Target, the Bsl6731 protein from Brevundimonas (possibly a single domain of it): MSDALPDRLSVDPDSPFHNAELLARGVGIRFKGEEKTNVEEYCVSEGWVRLAVGNRVDRRGKALTVKLQGPVEPFIKGE

Starting antibody Fv, heavy-chain and light-chain variable domains: VH: QVQLQQPGAELVKPGASVKLSCKASGYTSIYSDMNWVKQRPGQGLEWIGNIFLYNGGINYNERFKSKATLTVDTSSSTAYMQLSSLTSDDSAVYYCAREELFPDIIYYWGQGTLVTVSA VL: EIVMTQAAPSVPVTPGESVSISCRSSKSVKRSSLYSDLYWFLQRPGQSPQLLIYRASDRASGVPDRFSGSGSGTAFTLRISRVEAEDVGVYYCLQSLVGTSTFGAGTKLELK

In silico complex, binder last:
Amino acid sequence: MSDALPDRLSVDPDSPFHNAELLARGVGIRFKGEEKTNVEEYCVSEGWVRLAVGNRVDRRGKALTVKLQGPVEPFIKGE
Amino acid sequence: QVQLQQPGAELVKPGASVKLSCKASGYTSIYSDMNWVKQRPGQGLEWIGNIFLYNGGINYNERFKSKATLTVDTSSSTAYMQLSSLTSDDSAVYYCAREELFPDIIYYWGQGTLVTVSA
Amino acid sequence: EIVMTQAAPSVPVTPGESVSISCRSSKSVKRSSLYSDLYWFLQRPGQSPQLLIYRASDRASGVPDRFSGSGSGTAFTLRISRVEAEDVGVYYCLQSLVGTSTFGAGTKLELK
């Protein structure tokens, strides 16, 4: 029986959608049926992910990301 | 799809400087780095530094900050690395390597330039 | 400053065997709870390096699935199943966490 993950989750500690306890359990993301390892934030109901551009940051020092639309399926790794 | 052209060899004298070029051809995106890597004969790889083409940001390995200067000329799609105050320890192959960062990581490598520092 | 350690300088192998190559970092190279900024490269004799693995476990385009990466944080492993003669060369790990990168010293895979 898999645990339910939130509709929206961010790795950014300054985000209102951050959840350190869940992230510590090991969260995986499938986007359009493929596992993506560079996900910085997702939203299932709105159908998007923000993918990191390498290790680069924007002007605010946050991860530089590109937002992509499509089906999102989060899961807990190892379960 | 991306090709990086480097001169095959440079012969230089101690105390001089040399400016190595790396010309990119083929499709590239702004979400990319140009990296420089040193390899002495029979030795491992040493990362020198890079330039992030999106914003021109430059990072150097601390060991190379006073030795190497990285630049790019976007109009000619050419990256440069200048090595100053050459000694025999600078004799090595120098690779340029282009890293595409999005959506997946792709690396393209030049064939390397053999720099020989000899009196 | 992050030091990358590959404890084995060489590993002898017979074709058809499986081998593992280890890499450790002096500090965590975990960018987020989702991945680590860890690369594996192969340099075959007389050639430029070639990317095998990025983000610790993502296989680069065109790399056979007998190459796999694992690990997180500070300890990483490259596994090569059913080694072939063309796999001979030196394997390097690279960390790229915070804008600067560091190679390990390399592990040479040699035919026995």
């Amino acid at each position: 029986m898999s645990d339910a993950l939130p509709d929206r989750l961010s790795v950014d500690p300054d985000s209102p959608f951050h959840n350190a306890e869940l992230l510590a359990r090991g969260v995986g993301i499938r986007f359009k049926g493929e596992e993506k390892t560079n996900v910085e934030e997702y939203c299932v109901s709105e159908g998007w992910v923000r993918l990191a551009v390498g290790n680069r940051v924007d002007r605010r020092g946050k991860a530089l990301t590109v937002k992509l639309q499509g089906p999102v399926e989060p899961f807990i790794k190892g379960e | 799809q991306v090709q990086l052209q480097q001169p095959g060899a440079e012969l230089v004298k101690p105390g001089a400087s040399v400016k190595l070029s790396c010309k990119a051809s083929g499709y590239t995106s702004i979400y990319s780095d140009m990296n420089w890597v040193k390899q002495r004969p029979g030795q491992g790889l040493e990362w020198i530094g890079n330039i992030f083409l999106y914003n021109g940001g430059i990072n150097y390995n601390e060991r190379f900050k006073s030795k190497a200067t990285l630049t790019v000329d976007t109009s000619s799609s050419t990256a440069y690395m200048q090595l100053s105050s050459l000694t025999s320890d600078d004799s090595a192959v120098y690779y340029c390597a282009r890293e595409e960062l999005f959506p997946d990581i792709i690396y393209y490598w030049g064939q390397g330039t053999l720099v020989t520092v000899s009196a | 400053e992050i030091v990358m350690t590959q404890a084995a300088p060489s590993v002898p192998v017979t074709p058809g065997e499986s081998v593992s190559i280890s890499c450790r970092s002096s500090k965590s190279v975990k960018r987020s709870s989702l991945y680590s900024d860890l690369y594996w490269f192969l340099q075959r004799p007389g050639q430029s390096p070639q990317l095998l693995i990025y983000r610790a476990s993502d296989r680069a385009s065109g790399v056979p699935d007998r190459f796999s990466g694992s690990g997180s944080g500070t300890a990483f492993t490259l596994r090569i199943s059913r080694v072939e003669a063309e796999d001979v060369g030196v394997y390097y790990c690279l960390q790229s966490l915070v804008g600067t990168s560091t190679f390990g010293a390399g592990t040479k895979l040699e035919l026995k």

The site on the target comprised a hydrophobic strand surface (Leu51, Val66, Leu68), the adjoining loop from Val53 to Leu64, a mostly polar stretch from Thr37 to Glu40, and a nonpolar patch of Val11, Leu23 and Val27. Initially the heavy chain covered the strand surface and the light chain covered the polar stretch and the patch, while both touched the loop. Numbering is sequential along each chain and follows no antibody scheme.

All structures and binding outcomes here were predicted computationally, not measured. Each variant was built on the best design so far, called the reference, and compared with it.

Light-chain Y35R, in CDR-L1, was predicted to stabilize the complex. Tyr35 had packed against the target's Thr37 and Asn38, whereas Arg35 formed a salt bridge with Glu40, which light-chain Arg31 gave up. Position 35 may simply have been the better place from which to pair with that carboxylate. This variant became the reference.

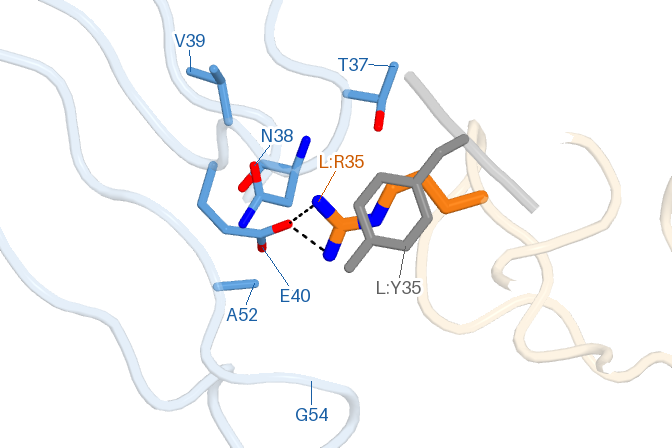
Light-chain Y35R near target Thr37, Asn38 and Glu40, with the old side chain in gray, the new one in orange and target residues in blue. In every panel, a dashed line is a polar contact in that particular model; the discussion ignores those that don't recur across predictions.

Light-chain R31L, in the same loop, was predicted to impair binding. Arg31 had rested on the target's Asn55 and hydrogen-bonded to its backbone. Leucine kept the packing but has no side-chain donor, and new contacts between light-chain Asp37 and Asn55 apparently did not compensate. Arginine stayed.

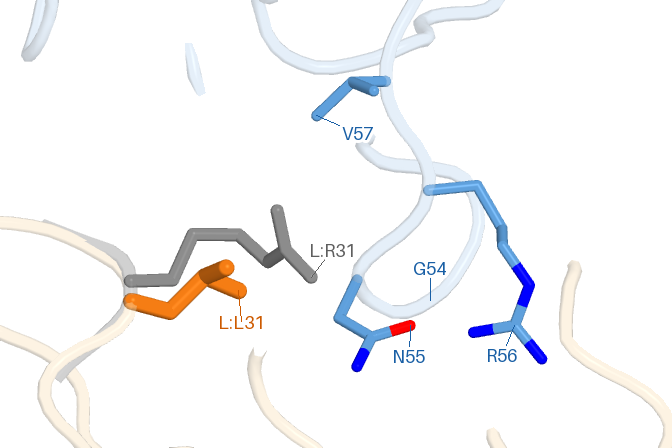
Light-chain R31L beside target Gly54, Asn55, Arg56 and Val57.

With light-chain L34M, also in CDR-L1, predicted binding was essentially unchanged. Leu34 lay against the target's Val11 and Leu23, and methionine shifted to Leu23 and Val27, while light-chain Val98 picked up Val57. The nonpolar patch seemed to accept either hydrophobic side chain, and the edit was not kept.

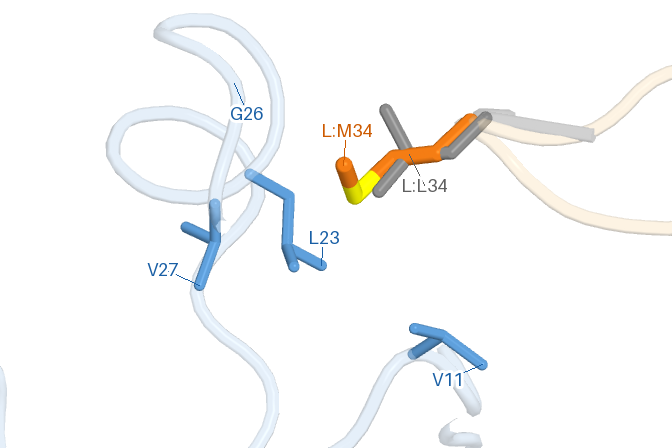
Light-chain L34M with target Val11, Leu23 and Val27.

Heavy-chain F102G, in CDR-H3, was predicted to destabilize the complex severely. Phe102 had covered the target's Leu51, Val53 and Val66, and without it the antibody could not be placed with confidence. Glycine removes the ring and loosens the backbone, so it probably left this hydrophobic surface unfilled. The reference stood.

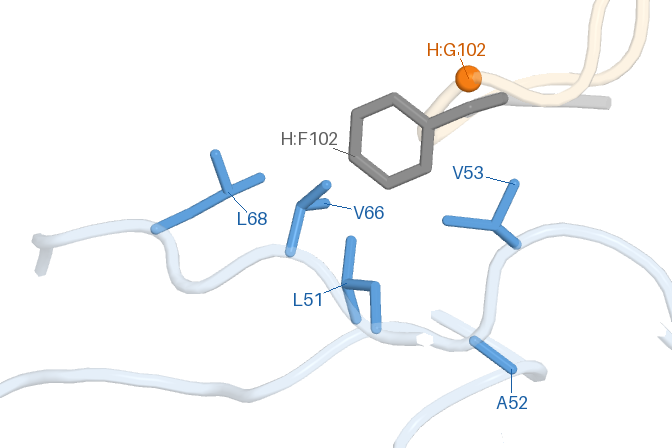
Heavy-chain F102G facing target Leu51, Val53, Val66 and Leu68.

In CDR-H2, heavy-chain F52M was predicted to impair binding and was dropped. The phenyl ring had contacted both Arg56 and Leu64 of the target, but methionine reached only Arg56. Light-chain Arg31 also lost its hydrogen bond to the Asn55 backbone. A broad, rigid ring may span these two loop residues better than a flexible chain.

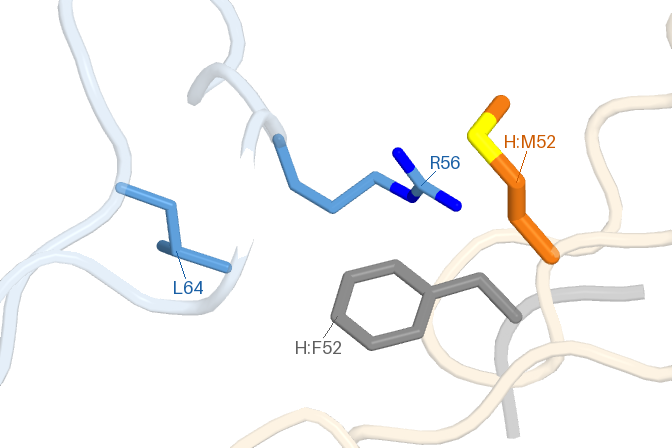
Heavy-chain F52M with target Arg56 and Leu64.

Heavy-chain D33Q, in CDR-H1, was predicted to improve binding. The salt bridge from Asp33 to the target's Arg56 became a hydrogen bond from Gln33. That exchange alone does not explain the gain, although a neutral amide may cost less than a carboxylate to remove from water. The edit joined Y35R in the reference.

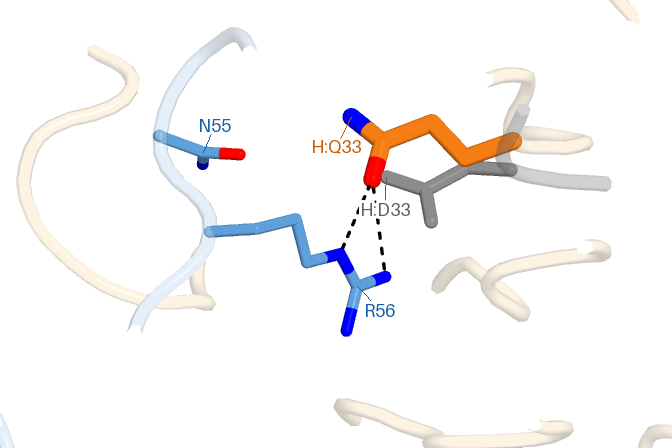
Heavy-chain D33Q next to target Asn55 and Arg56.

The CDR-L1 edit light-chain S32K was predicted to destabilize the complex. Ser32 had sat against the target's Val11, while lysine only grazed Val11 and Pro13. Light-chain Ser33 lost its contact with Leu23, and light-chain Arg31 its hydrogen bond to Asn55. A long, charged side chain probably fitted poorly beside the nonpolar patch and disturbed its neighbours, so serine was retained.

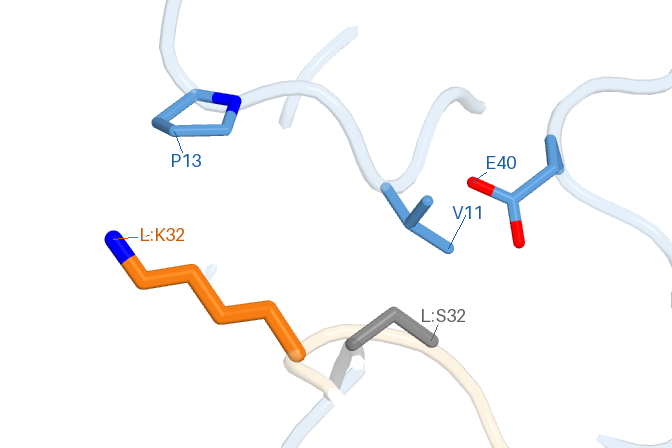
Light-chain S32K near target Val11, Pro13 and Glu40.

Heavy-chain F102W was predicted to impair binding greatly. Tryptophan kept the target's Leu51 and Val66 and reached Leu68, but lost Val53. The backbone hydrogen bond from heavy-chain Pro103 to Asn38 disappeared, as did the packing of light-chain Arg31 on Asn55. The larger indole may have pushed CDR-H3 out of position, and the edit was discarded.

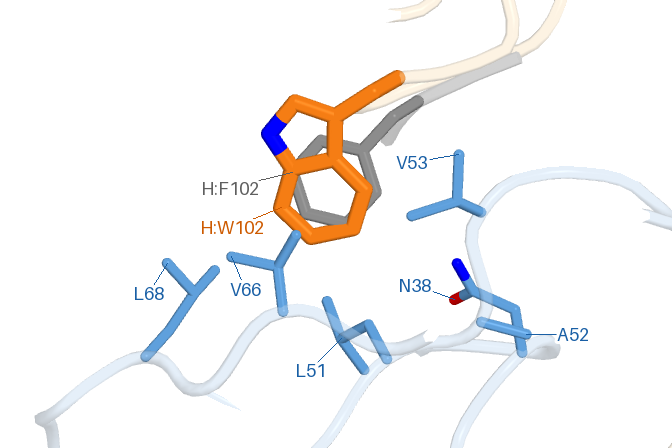
Heavy-chain F102W among target Leu51, Val53, Val66 and Leu68.

Heavy-chain F102I made no appreciable difference to predicted binding. Isoleucine held the target's Leu51 and Val53 but not Val66. Elsewhere in the heavy chain, Phe52 gained Val53 and the Gly57 backbone bonded to Arg56, while Leu101 and Pro103 lost their backbone hydrogen bonds and Asp104 approached the like-charged target Glu34. Light-chain Ser32 also left Val11. Gains and losses seemed to cancel, suggesting that position 102 need not be aromatic. Phenylalanine remained.

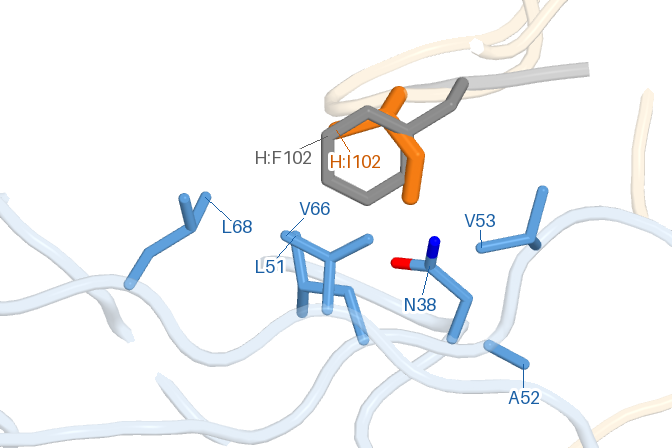
Heavy-chain F102I with target Leu51, Val53 and Val66.

For heavy-chain F102Y, the prediction was a destabilized complex. Tyrosine touched the same target residues as phenylalanine (Leu51, Val53 and Val66), so the contacts did not account for the loss. Its hydroxyl may have been unwelcome on this surface, which would fit a preference for a purely nonpolar side chain no larger than phenylalanine. The reference was unchanged.

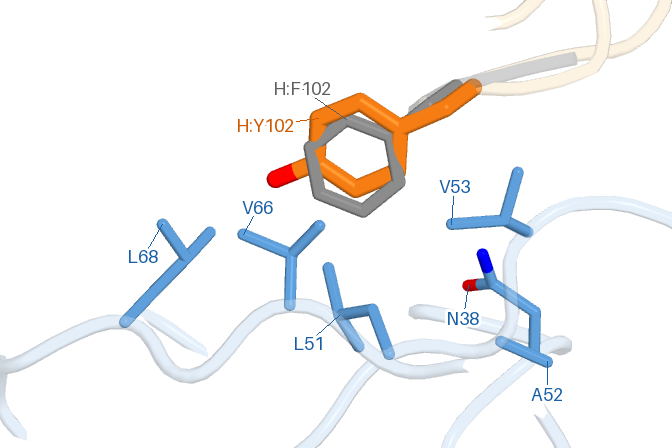
Heavy-chain F102Y with target Leu51, Val53, Val66 and Leu68.

Light-chain V98L, in CDR-L3, was predicted to leave binding about the same. Val98 only brushed the target's Asn55, and leucine made no consistent contact. The position appeared peripheral, and the edit was not carried forward.

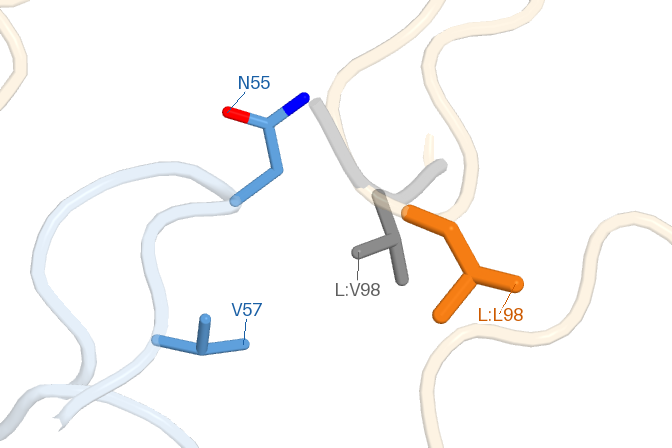
Light-chain V98L near target Asn55 and Val57.

Heavy-chain P103A, in CDR-H3, was predicted to destabilize the complex markedly. Pro103 had made a backbone hydrogen bond to the target's Asn38, and the alanine variant yielded no reliable binding arrangement. Alanine offers the same carbonyl, so the likelier cause was loss of the proline ring, which may shape the loop carrying Leu101 and Phe102. Proline was kept.

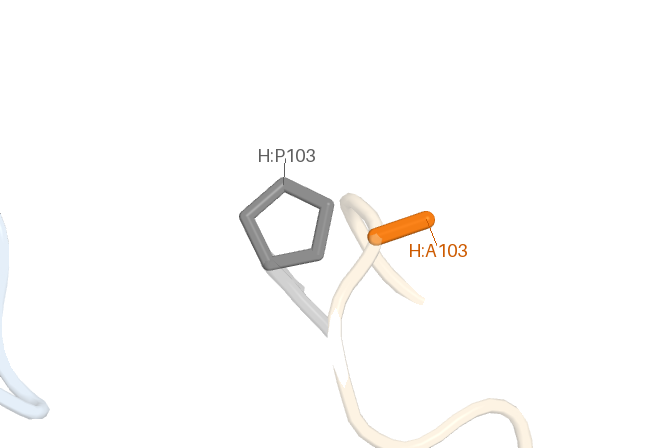
Heavy-chain P103A laid onto the earlier design's pose, with no target residue close enough to be drawn.

Predicted binding held roughly steady with light-chain S96T, in CDR-L3. Ser96 hydrogen-bonded to the target's Asn55 through both backbone and side chain, and threonine preserved only the backbone bond. The serine hydroxyl therefore seemed to contribute little. The edit was not adopted.

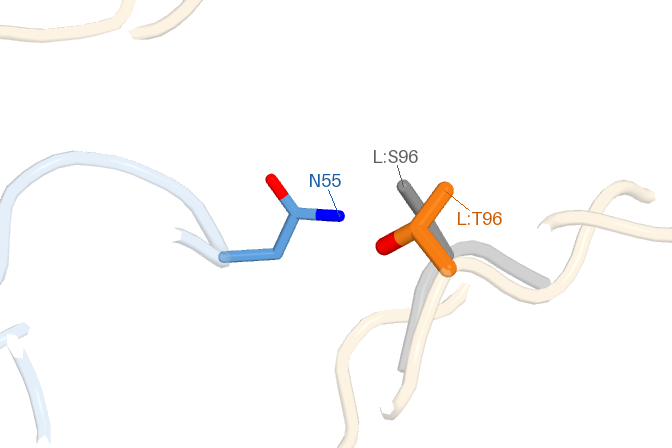
Light-chain S96T beside target Asn55.

Heavy-chain L101F, in CDR-H3, was predicted to impair binding severely. Leu101 had nestled against the target's Val53 and Gly54, with a backbone-to-backbone hydrogen bond to Gly54. With phenylalanine, the model settled on no dependable complex. Such a close approach between backbones may leave no room for a ring, and leucine stayed.

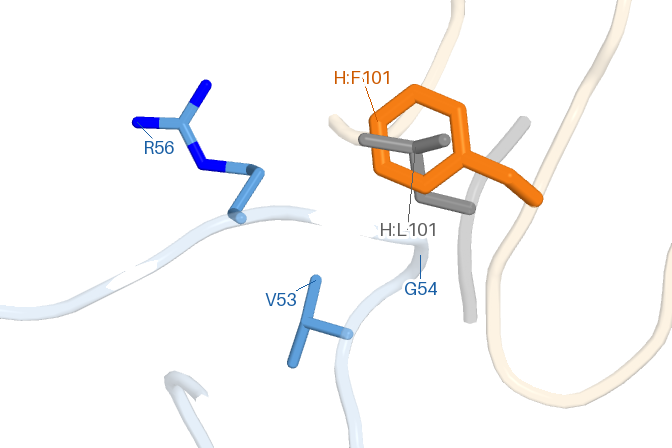
Heavy-chain L101F with target Val53, Gly54 and Arg56.

Light-chain G99Q, in CDR-L3, was predicted to stabilize the complex. Gly99 had scarcely reached the target's Asn55. Gln99 made a backbone-to-backbone hydrogen bond with Asn55, bonded to Arg56 and the Val57 backbone, and packed against both Arg56 and Val57. In the heavy chain, Gln33 gained a hydrogen bond to Asn55, Asn59 gained one to Arg56, and Leu101 packed on Arg56. A long side chain that both donates and accepts hydrogen bonds evidently suited this loop, and the network probably outweighed the contacts that light-chain Arg31 lost with Asn55. This variant became the reference.

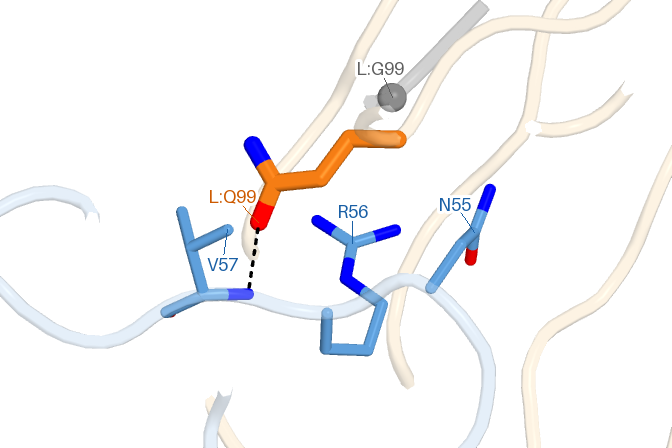
Light-chain G99Q alongside target Asn55, Arg56 and Val57.

Heavy-chain G57D, in CDR-H2, was predicted to neither improve nor impair binding noticeably. Gly57 had only skimmed the target's Arg56. Aspartate formed a salt bridge with it, but heavy-chain Asn50 lost its hydrogen bond to the same arginine. One partner seemed merely to replace another, and the edit was left out.

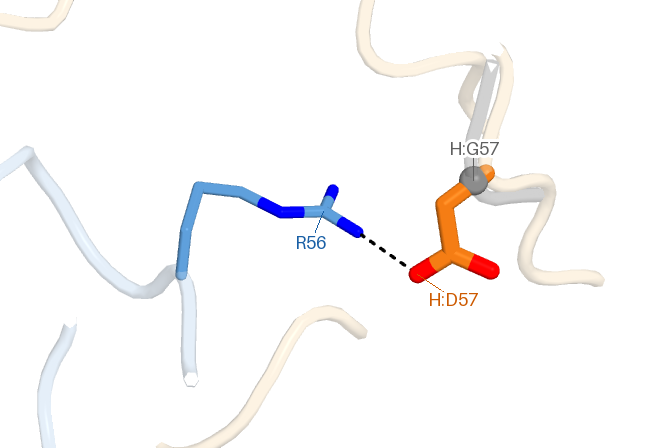
Heavy-chain G57D next to target Arg56.

Light-chain R55E, in CDR-L2, was predicted to destabilize the complex strongly. Arg55 had hydrogen-bonded to the target's Thr37 and packed on Thr37 and Asn38, whereas glutamate kept no lasting contact. Hydrogen bonds also broke from heavy-chain Gln33 and the light-chain Gln99 backbone to Asn55, and from heavy-chain Asn59 to Arg56, although light-chain Arg31 returned to Asn55. The shorter, acidic side chain probably lacked the reach and donor groups needed here and may have been repelled by target Glu40. Arginine was retained.

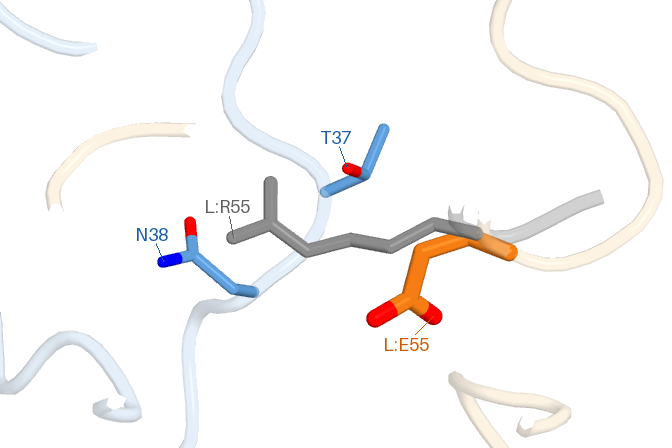
Light-chain R55E near target Thr37 and Asn38.

The best design overall carried light-chain Y35R, heavy-chain D33Q and light-chain G99Q. It was predicted to bind far better than the starting antibody, and its interface was modelled with confidence.

Its sequences: VH: QVQLQQPGAELVKPGASVKLSCKASGYTSIYSQMNWVKQRPGQGLEWIGNIFLYNGGINYNERFKSKATLTVDTSSSTAYMQLSSLTSDDSAVYYCAREELFPDIIYYWGQGTLVTVSA VL: EIVMTQAAPSVPVTPGESVSISCRSSKSVKRSSLRSDLYWFLQRPGQSPQLLIYRASDRASGVPDRFSGSGSGTAFTLRISRVEAEDVGVYYCLQSLVQTSTFGAGTKLELK

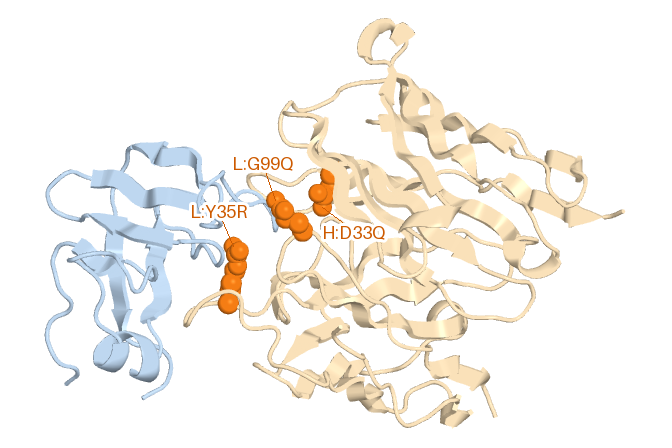
The whole final complex, with the target in pale blue, the binder in pale orange and the side chains that differ from the start as orange spheres.

Taken together, the predictions favored a closely fitted hydrophobic CDR-H3 against the target's Leu51, Val53, Gly54, Val66 and Leu68. That meant heavy-chain Leu101, Pro103, and phenylalanine or isoleucine at 102. Around the target's Asn55 and Arg56, they favored neutral amides, namely heavy-chain Gln33 and light-chain Gln99 supported by heavy-chain Asn50 and Asn59, with the heavy-chain Phe52 ring spanning Arg56 and Leu64. Acidic partners for Arg56 brought no predicted advantage. The stretch from Thr37 to Glu40 was best served by arginines at light-chain 35 and 55, and the Val11 patch by a small residue at light-chain 32 and leucine or methionine at 34.

The predictions argued most strongly against glycine or tryptophan at heavy-chain 102, phenylalanine at 101, alanine at 103, and glutamate at light-chain 55. They also disfavored tyrosine at heavy-chain 102, methionine at heavy-chain 52, lysine at light-chain 32 and, at least while it bonded to the target's Asn55, replacing light-chain Arg31 with leucine.